# Tuning a nanobody against a DUF6129 domain-containing protein

The target, from a DUF6129 domain-containing protein: MAVAATELTEIERMLGSPEAVTQAFLALRQKFPHLAWIRCDASDVTETPYRSVGAFDLHLLDSADHCAQITDDPGRATGIVLAKRAAGS

The starting nanobody (VHH): QVQLVESGGGVVQAGGSLRLSCAASGSNFVILYMAWYRQAPGNVRRLVAAINAESGGTNYEDSVRGRFTISRDNAENTVSLQMNSLKPEDTAIYYCNVIQRDVNSPIQDMSWGQGTQVTVSS

Here is the predicted structure of the unmutated complex.
Amino acid sequence: MAVAATELTEIERMLGSPEAVTQAFLALRQKFPHLAWIRCDASDVTETPYRSVGAFDLHLLDSADHCAQITDDPGRATGIVLAKRAAGS
Amino acid sequence: QVQLVESGGGVVQAGGSLRLSCAASGSNFVILYMAWYRQAPGNVRRLVAAINAESGGTNYEDSVRGRFTISRDNAENTVSLQMNSLKPEDTAIYYCNVIQRDVNSPIQDMSWGQGTQVTVSS
């Protein structure tokens, strides 16, 4: 259950769109229902983001092996953590 | 959102033991994954131990396997980390990590504790 490069490109495009920020999560989940979508506050995540786009830090999640942990490898990713940065940061 | 409260950190001599606890509180949530991470000075935060709340399956960092035991209490939504045979290299801030969802929604959230310091002196 890997995240393809073409999927990452579209995810980044959608996150960078001038559309309403509050609806980005729902739109992404609808378009990519095969990925797990997880919200988090960016202030809680000290790990280096895979990408930073718009109001969000994007992290890849590997939920194999009885745990869910952040990964840098799209080939191991089964989900996405969207960590929202505080306004005016 | 789930609130996480960590306890059990402190200063201990090499060879000693500590037990960390993390209690999750809130309303209308189901826990999916629970974990402990640690961050030593000058290093990135890394997984120490994890437990899948549904299956009970566990995973451990190689350096703690056989010394640390993660366990959970479903009735109290508490995860614990029993740390035995502590070494100076176990010195770090330990963070509780939980992935949960609302019982009424497919939306999942990740929560972190504030961190608890563990210091192992030689």

The site includes a target strand carrying Ile38, Arg39 and Cys40, with helical Phe25 nearby. The binder's third complementarity-determining region, CDR3, pairs with this strand through backbone hydrogen bonds. CDR1 and CDR2 meet the target loop at His66, Cys67 and Ala68, while the framework reaches target Asp44, Thr46 and Glu47.

Residues are numbered sequentially along each chain, not by an antibody scheme. Every structure, and every verdict on whether binding rises, falls or holds, is computed rather than measured. Each variant is built on the running best, initially the starting design.

## The strand and its neighbouring loop

Does the p.Ser55Asp/p.Asp109Gly variant bind more tightly than the running best?

Result: No, it is predicted to bind far less tightly. Binder Asp109 originally forms a salt bridge with target Arg39, and Ser55 in CDR2 grazes target His66. The variant has no reliable placement. Glycine may loosen the paired CDR3 backbone, but neither substitution is tested alone.

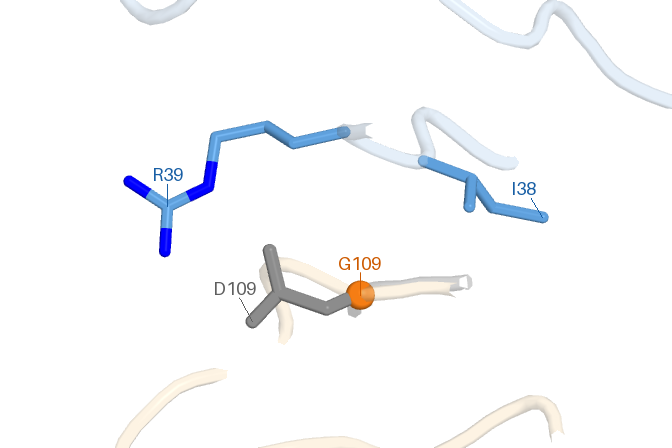
The p.Asp109Gly substitution beside target Ile38 and Arg39, with the old side chain gray, the new orange and target residues blue. Dashes in these pictures mark polar contacts in a single prediction; the description keeps to bonds found in a majority of the models.

Is complex formation favoured or disfavoured by p.Asn97Tyr/p.Ile99Val?

Result: Strongly disfavoured, in the prediction. In CDR3, Asn97 skims target Ala68 and Ile99 rests against target Ile38. No convincing complex emerges afterwards, perhaps because tyrosine crowds one spot while valine underfills the other.

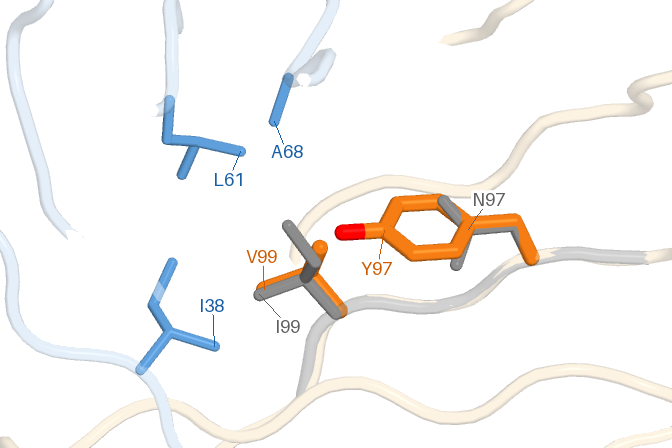
The p.Asn97Tyr/p.Ile99Val substitutions with target Ile38, Leu61 and Ala68.

Does p.Tyr33Ala/p.Asn52Ser/p.Met110Ile help or hurt?

Result: It hurts predicted binding badly. Binder Tyr33 lies across target His66 to Ala68, Asn52 meets target His66, and Met110 sits against target Cys40. Trimming two side chains and branching the third may weaken both patches, though the variant's placement is uncertain.

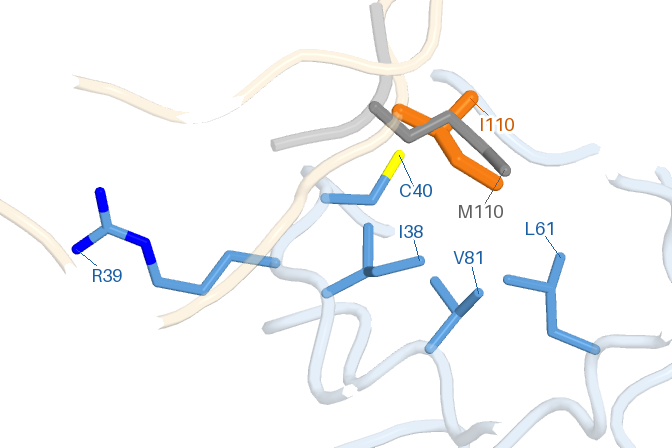
The p.Met110Ile substitution among target Ile38, Cys40, Leu61 and Val81.

Does p.Asn59Thr/p.Asp109Val favour or disfavour binding?

Result: Neither; predicted binding is about the same, so the starting design stays. Binder position 59 trades packing against target Cys67 for a hydrogen bond to the target Asp65 backbone. Val109 only brushes the target strand, suggesting that the salt bridge is dispensable or its loss is offset.

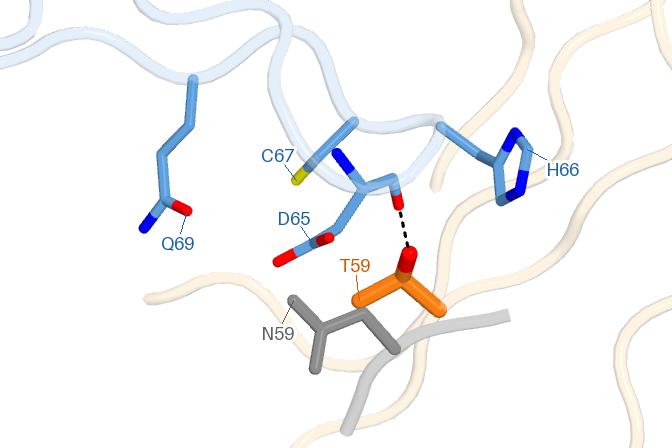
The p.Asn59Thr substitution near target Asp65, His66, Cys67 and Gln69.

Is p.Asn59Gln/p.Ile99Tyr/p.Asp109Trp a favourable change?

Result: No, it is computed to be very unfavourable. The original residues touch target Cys67, Ile38 and Arg39, respectively. All three grow, and no dependable binding mode remains. Crowding is plausible, but its source is unclear.

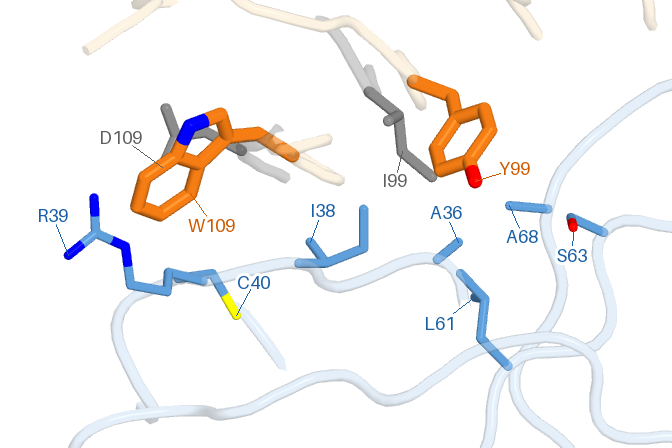
The p.Ile99Tyr/p.Asp109Trp substitutions with target Ile38, Arg39, Cys40 and Leu61.

Does p.Ile99Leu/p.Ile107Val outperform the running best?

Result: No, it is predicted to underperform. Binder Ile99 contacts target Ile38, and Ile107 contacts target Phe25 and Arg39. Even these conservative swaps leave the docking uncertain, hinting that shape matters as well as hydrophobicity.

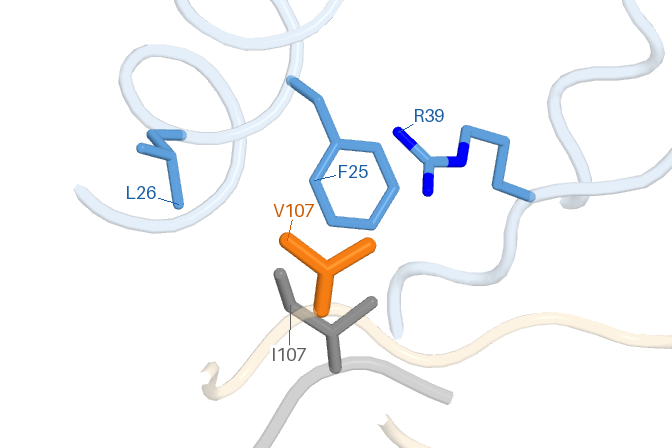
The p.Ile107Val substitution beside target Phe25, Leu26 and Arg39.

Does the p.Ser55Thr/p.Asp109His variant bind more tightly?

Result: No, it is modelled as about equally tight and is not kept. Binder Thr55 still grazes target His66, while His109 leans on target Arg39 without the salt bridge. Packing from binder Ile99 to target Ile38 and from binder Met110 to target Cys40 also lapses, at no evident net cost.

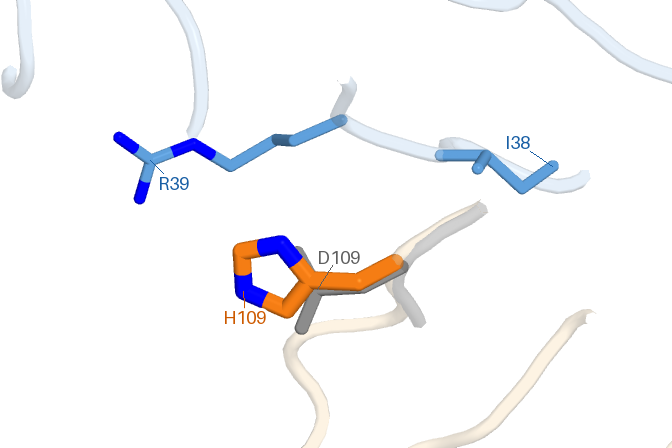
The p.Asp109His substitution beside target Ile38 and Arg39.

## Around target Ala68, Arg39 and Phe25

Is complex formation favoured by p.Tyr33Gln/p.Gln108Leu?

Result: Favoured, according to the prediction, and this becomes the running best. Binder Gln33 gives up target His66 but stays against Cys67 and Ala68, adding a hydrogen bond to the Ala68 backbone. Leu108 keeps the backbone bond to target Arg39 and offers target Ile38 a nonpolar partner. Either substitution could supply the gain.

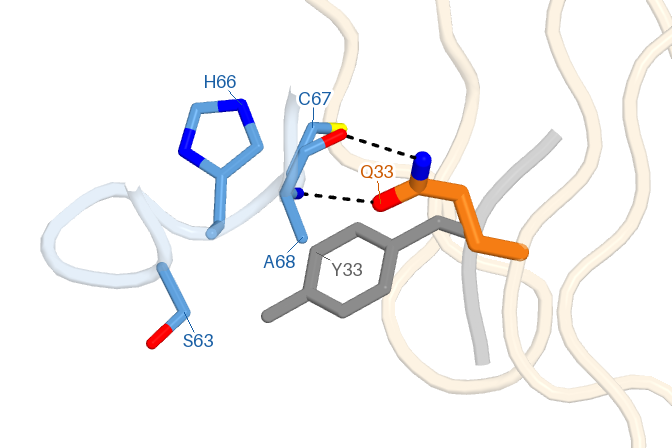
The p.Tyr33Gln substitution with target Ser63, His66, Cys67 and Ala68.

Does p.Glu54Gly/p.Asp109Leu hurt or help?

Result: It greatly hurts modelled binding. Binder position 54 has no lasting target contact either way. Leu109 touches target Arg39 without a salt bridge, and binder Ile107 loses that arginine. Earlier variants tolerate losing the bridge, so the contacts do not fully explain this drop.

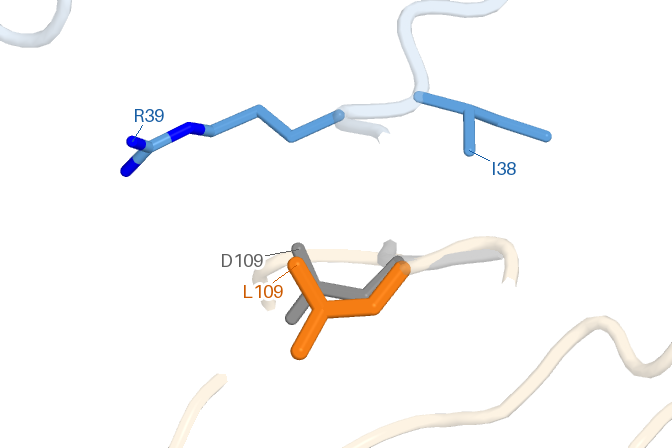
The p.Asp109Leu substitution beside target Ile38 and Arg39.

Does p.Asn52Ser/p.Ile107Arg favour binding?

Result: It disfavours predicted binding. Binder Asn52, which now hydrogen-bonds to the target His66 backbone, becomes a serine that hardly reaches the loop. Arg107 gives up target Phe25 and Leu26 and brings positive charge close to target Arg39, probably causing repulsion.

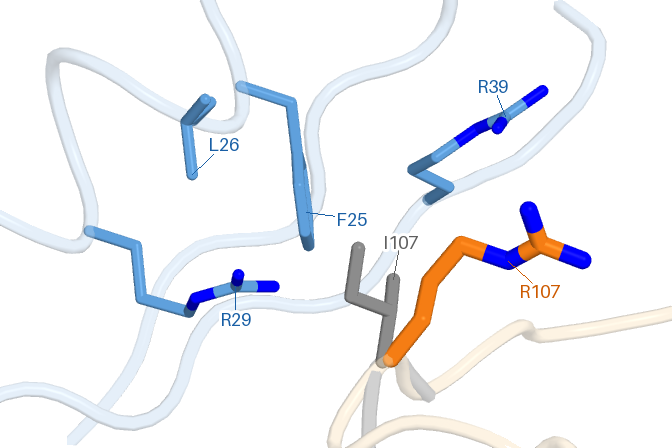
The p.Ile107Arg substitution among target Phe25, Leu26, Arg29 and Arg39.

Is p.Ala50Leu/p.Gly57Tyr/p.Asp109Phe favourable?

Result: No, it is predicted to be unfavourable. Binder Leu50 keeps alanine's contact with target Cys67 and Tyr57 joins it, while Gln33 loses that contact, possibly through crowding. Phe109 retains packing against target Arg39 but cannot pair with its charge.

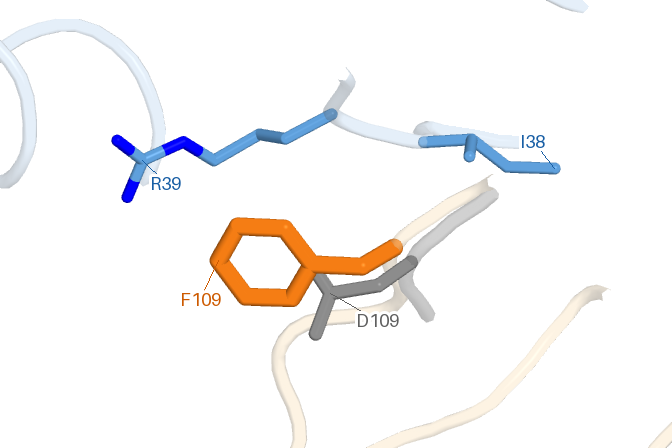
The p.Asp109Phe substitution beside target Ile38 and Arg39.

Does p.Asn59Gln/p.Leu108Tyr outperform the running best?

Result: No, its computed binding is weaker. Binder Gln59 adds a hydrogen bond to target Gln69, and Tyr108 adds a backbone bond to target Trp37. However, binder Met110 loses target Val81, and that packing may be worth more than the extra bonds.

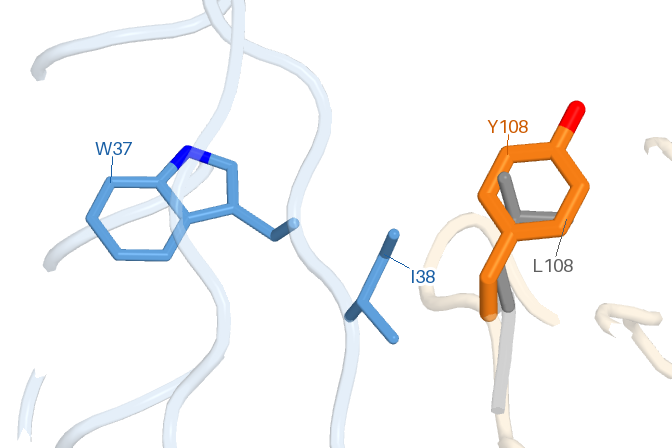
The p.Leu108Tyr substitution beside target Trp37 and Ile38.

Does the p.Asn52Thr/p.Ile99Leu variant bind more tightly?

Result: No, it is expected to bind less tightly. Binder Thr52 rests against target His66 and Cys67 without asparagine's hydrogen bond, while Leu99 still meets target Ile38. Binder Met110 again loses target Val81. A new bond from framework Gln39 to target Thr46 apparently fails to compensate.

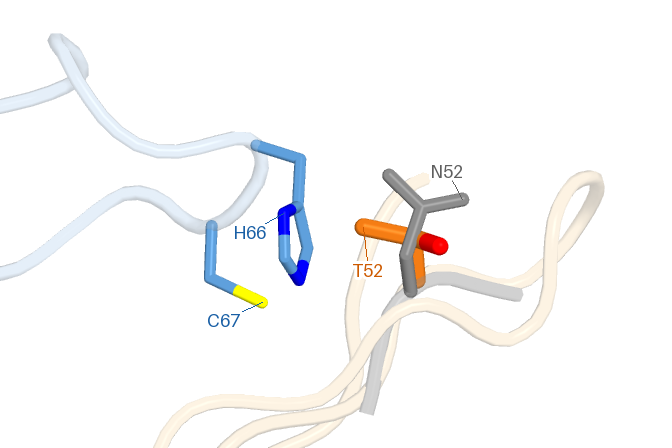
The p.Asn52Thr substitution beside target His66 and Cys67.

Is complex formation favoured or disfavoured by p.Ile107Val/p.Leu108Tyr?

Result: Disfavoured, as modelled. Binder Val107 trades target Leu26 for Trp37, whose backbone also bonds to binder Tyr108, and the nanobody shifts. Framework Arg45 gains a salt bridge with target Asp44 but loses its bond to that backbone, and framework Tyr37 loses its bond to target Ile70. Changes in CDR3 thus seem to disturb distant contacts.

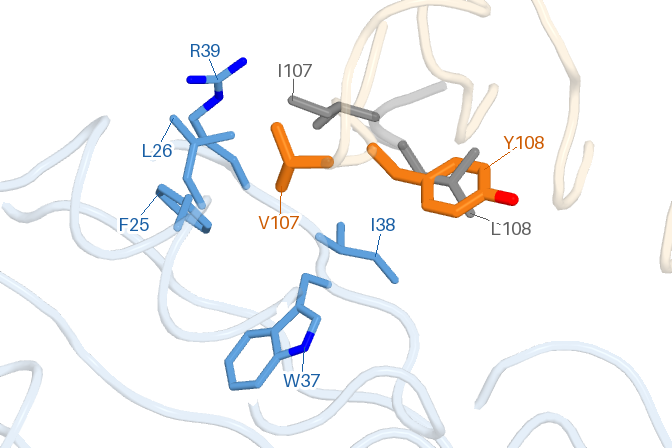
The p.Ile107Val/p.Leu108Tyr substitutions with target Phe25, Leu26, Trp37, Ile38 and Arg39.

## The CDRs and the interface margins

Does p.Gly57Tyr/p.Asp109Trp help or hurt?

Result: It helps predicted binding, and both substitutions carry forward. Binder Tyr57 settles against target His66, which glycine only grazes. Trp109 replaces the salt bridge with packing across target Arg39 and Cys40, and a broad aromatic ring can suit arginine. Each substitution also appears in an earlier losing variant, so context seems to matter.

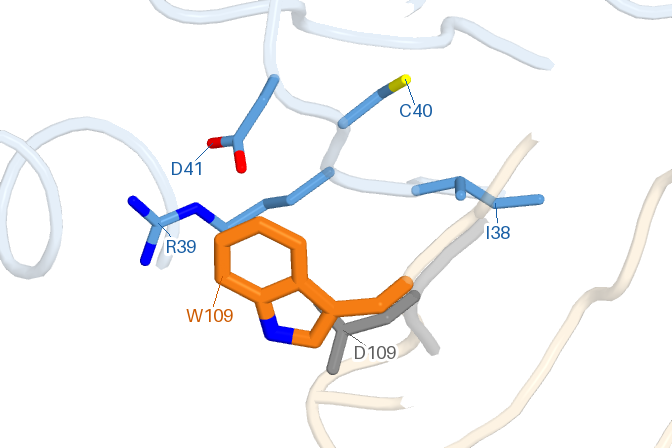
The p.Asp109Trp substitution along target Ile38, Arg39, Cys40 and Asp41.

Does p.Thr58Phe/p.Met110Lys/p.Ser111Arg favour or disfavour binding?

Result: It strongly disfavours computed binding. Binder Thr58 and Ser111 make little or no target contact, but Met110 nestles among target Cys40, Ile70 and Val81. Burying lysine's charge there is a likely reason that no credible complex emerges.

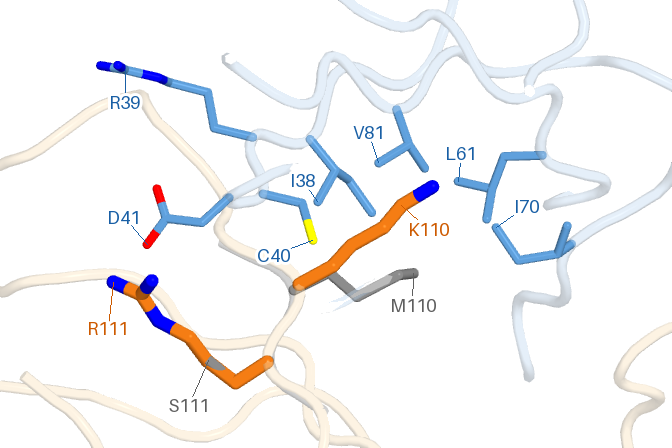
The p.Met110Lys/p.Ser111Arg substitutions with target Arg39, Cys40, Ile70 and Val81.

Is p.Leu32Lys/p.Met34Pro/p.Gln100Trp a favourable change?

Result: Yes, it is predicted to be favourable and becomes the running best. None of these CDR1 and CDR3 positions holds a target contact before or after, so contacts cannot explain the gain. An effect on loop shape is possible.

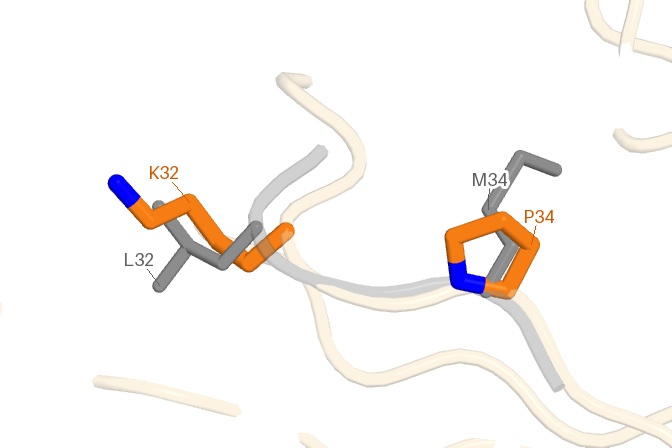
The p.Leu32Lys/p.Met34Pro substitutions, with no target residue close enough to draw.

Does p.Tyr57Asp/p.Ile107Arg/p.Ser111Pro outperform the running best?

Result: No, its predicted binding falls far short. The variant, which cannot be placed reliably, removes the ring touching target His66 and the isoleucine touching target Phe25 and Arg39. Binder Arg107 may again repel that arginine, and Pro111 may distort CDR3.

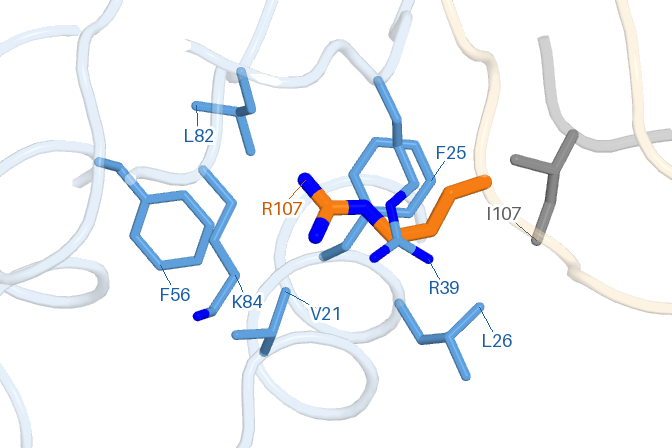
The p.Ile107Arg substitution amid target residues including Phe25, Leu26 and Arg39.

Does the p.Gln33Phe/p.Ala50Leu/p.Pro106Leu variant bind more tightly?

Result: No, far less tightly in the prediction. Binder Phe33 cannot make glutamine's side-chain bond to target Ala68, and Leu50 may crowd target Cys67. Replacing Pro106, which only skims target Arg29, may loosen CDR3. With no trustworthy complex, these remain guesses.

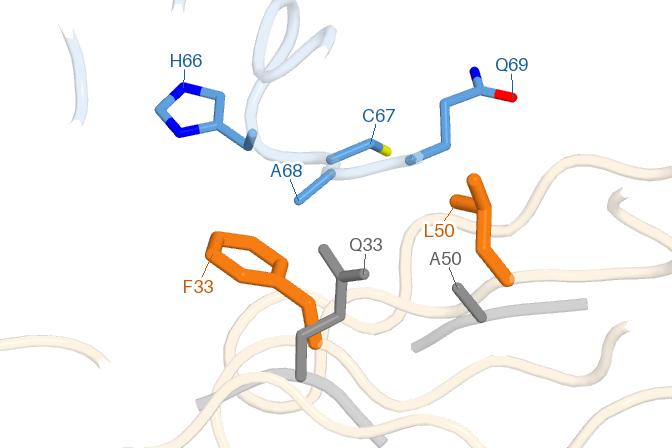
The p.Gln33Phe/p.Ala50Leu substitutions with target His66, Cys67, Ala68 and Gln69.

## The whole interface

The overall best carries p.Leu32Lys/p.Tyr33Gln/p.Met34Pro/p.Gly57Tyr/p.Gln100Trp/p.Gln108Leu/p.Asp109Trp. It is predicted to bind far better than the start, with a confidently modelled interface.

Its sequence: QVQLVESGGGVVQAGGSLRLSCAASGSNFVIKQPAWYRQAPGNVRRLVAAINAESGYTNYEDSVRGRFTISRDNAENTVSLQMNSLKPEDTAIYYCNVIWRDVNSPILWMSWGQGTQVTVSS

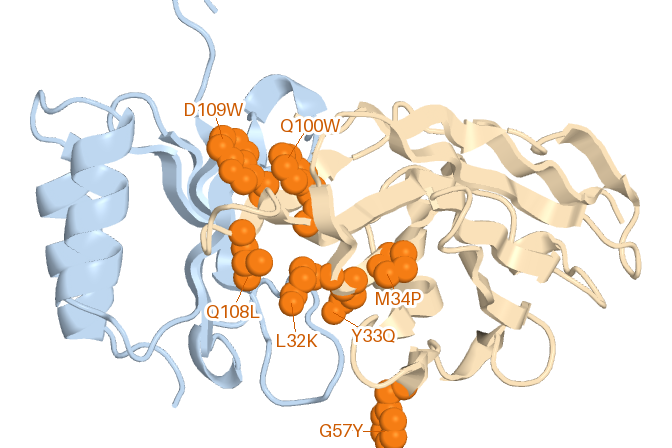
The final complex, with the target pale blue, the binder pale orange and side chains that differ from the start as orange spheres.

The predictions favour a hydrophobic CDR3 whose positions 108 and 110 pair with the target Arg39 backbone. Binder Ile99 and Leu108 cover target Ile38, Ile107 meets target Phe25, and Trp109 lies over target Arg39 and Cys40. Flexible, nonpolar Met110 reaches target Ile70 and Val81. A salt bridge from position 109 appears optional.

At the target loop, the favoured design uses the amides of binder Gln33 and Asn52 to bond to backbone, with a small Ala50 beside target Cys67 and aromatic Tyr57 against target His66. Framework Tyr37, Arg45 and Trp112 add support at target Ile70 and along Asp44 to Glu47.

The predictions argue against positive charge at binder positions 107 and 110, extra bulk at 50, tyrosine at 108, and replacing Asn52, Ile99 or Ile107. Every variant combines substitutions, so each of these preferences remains an inference.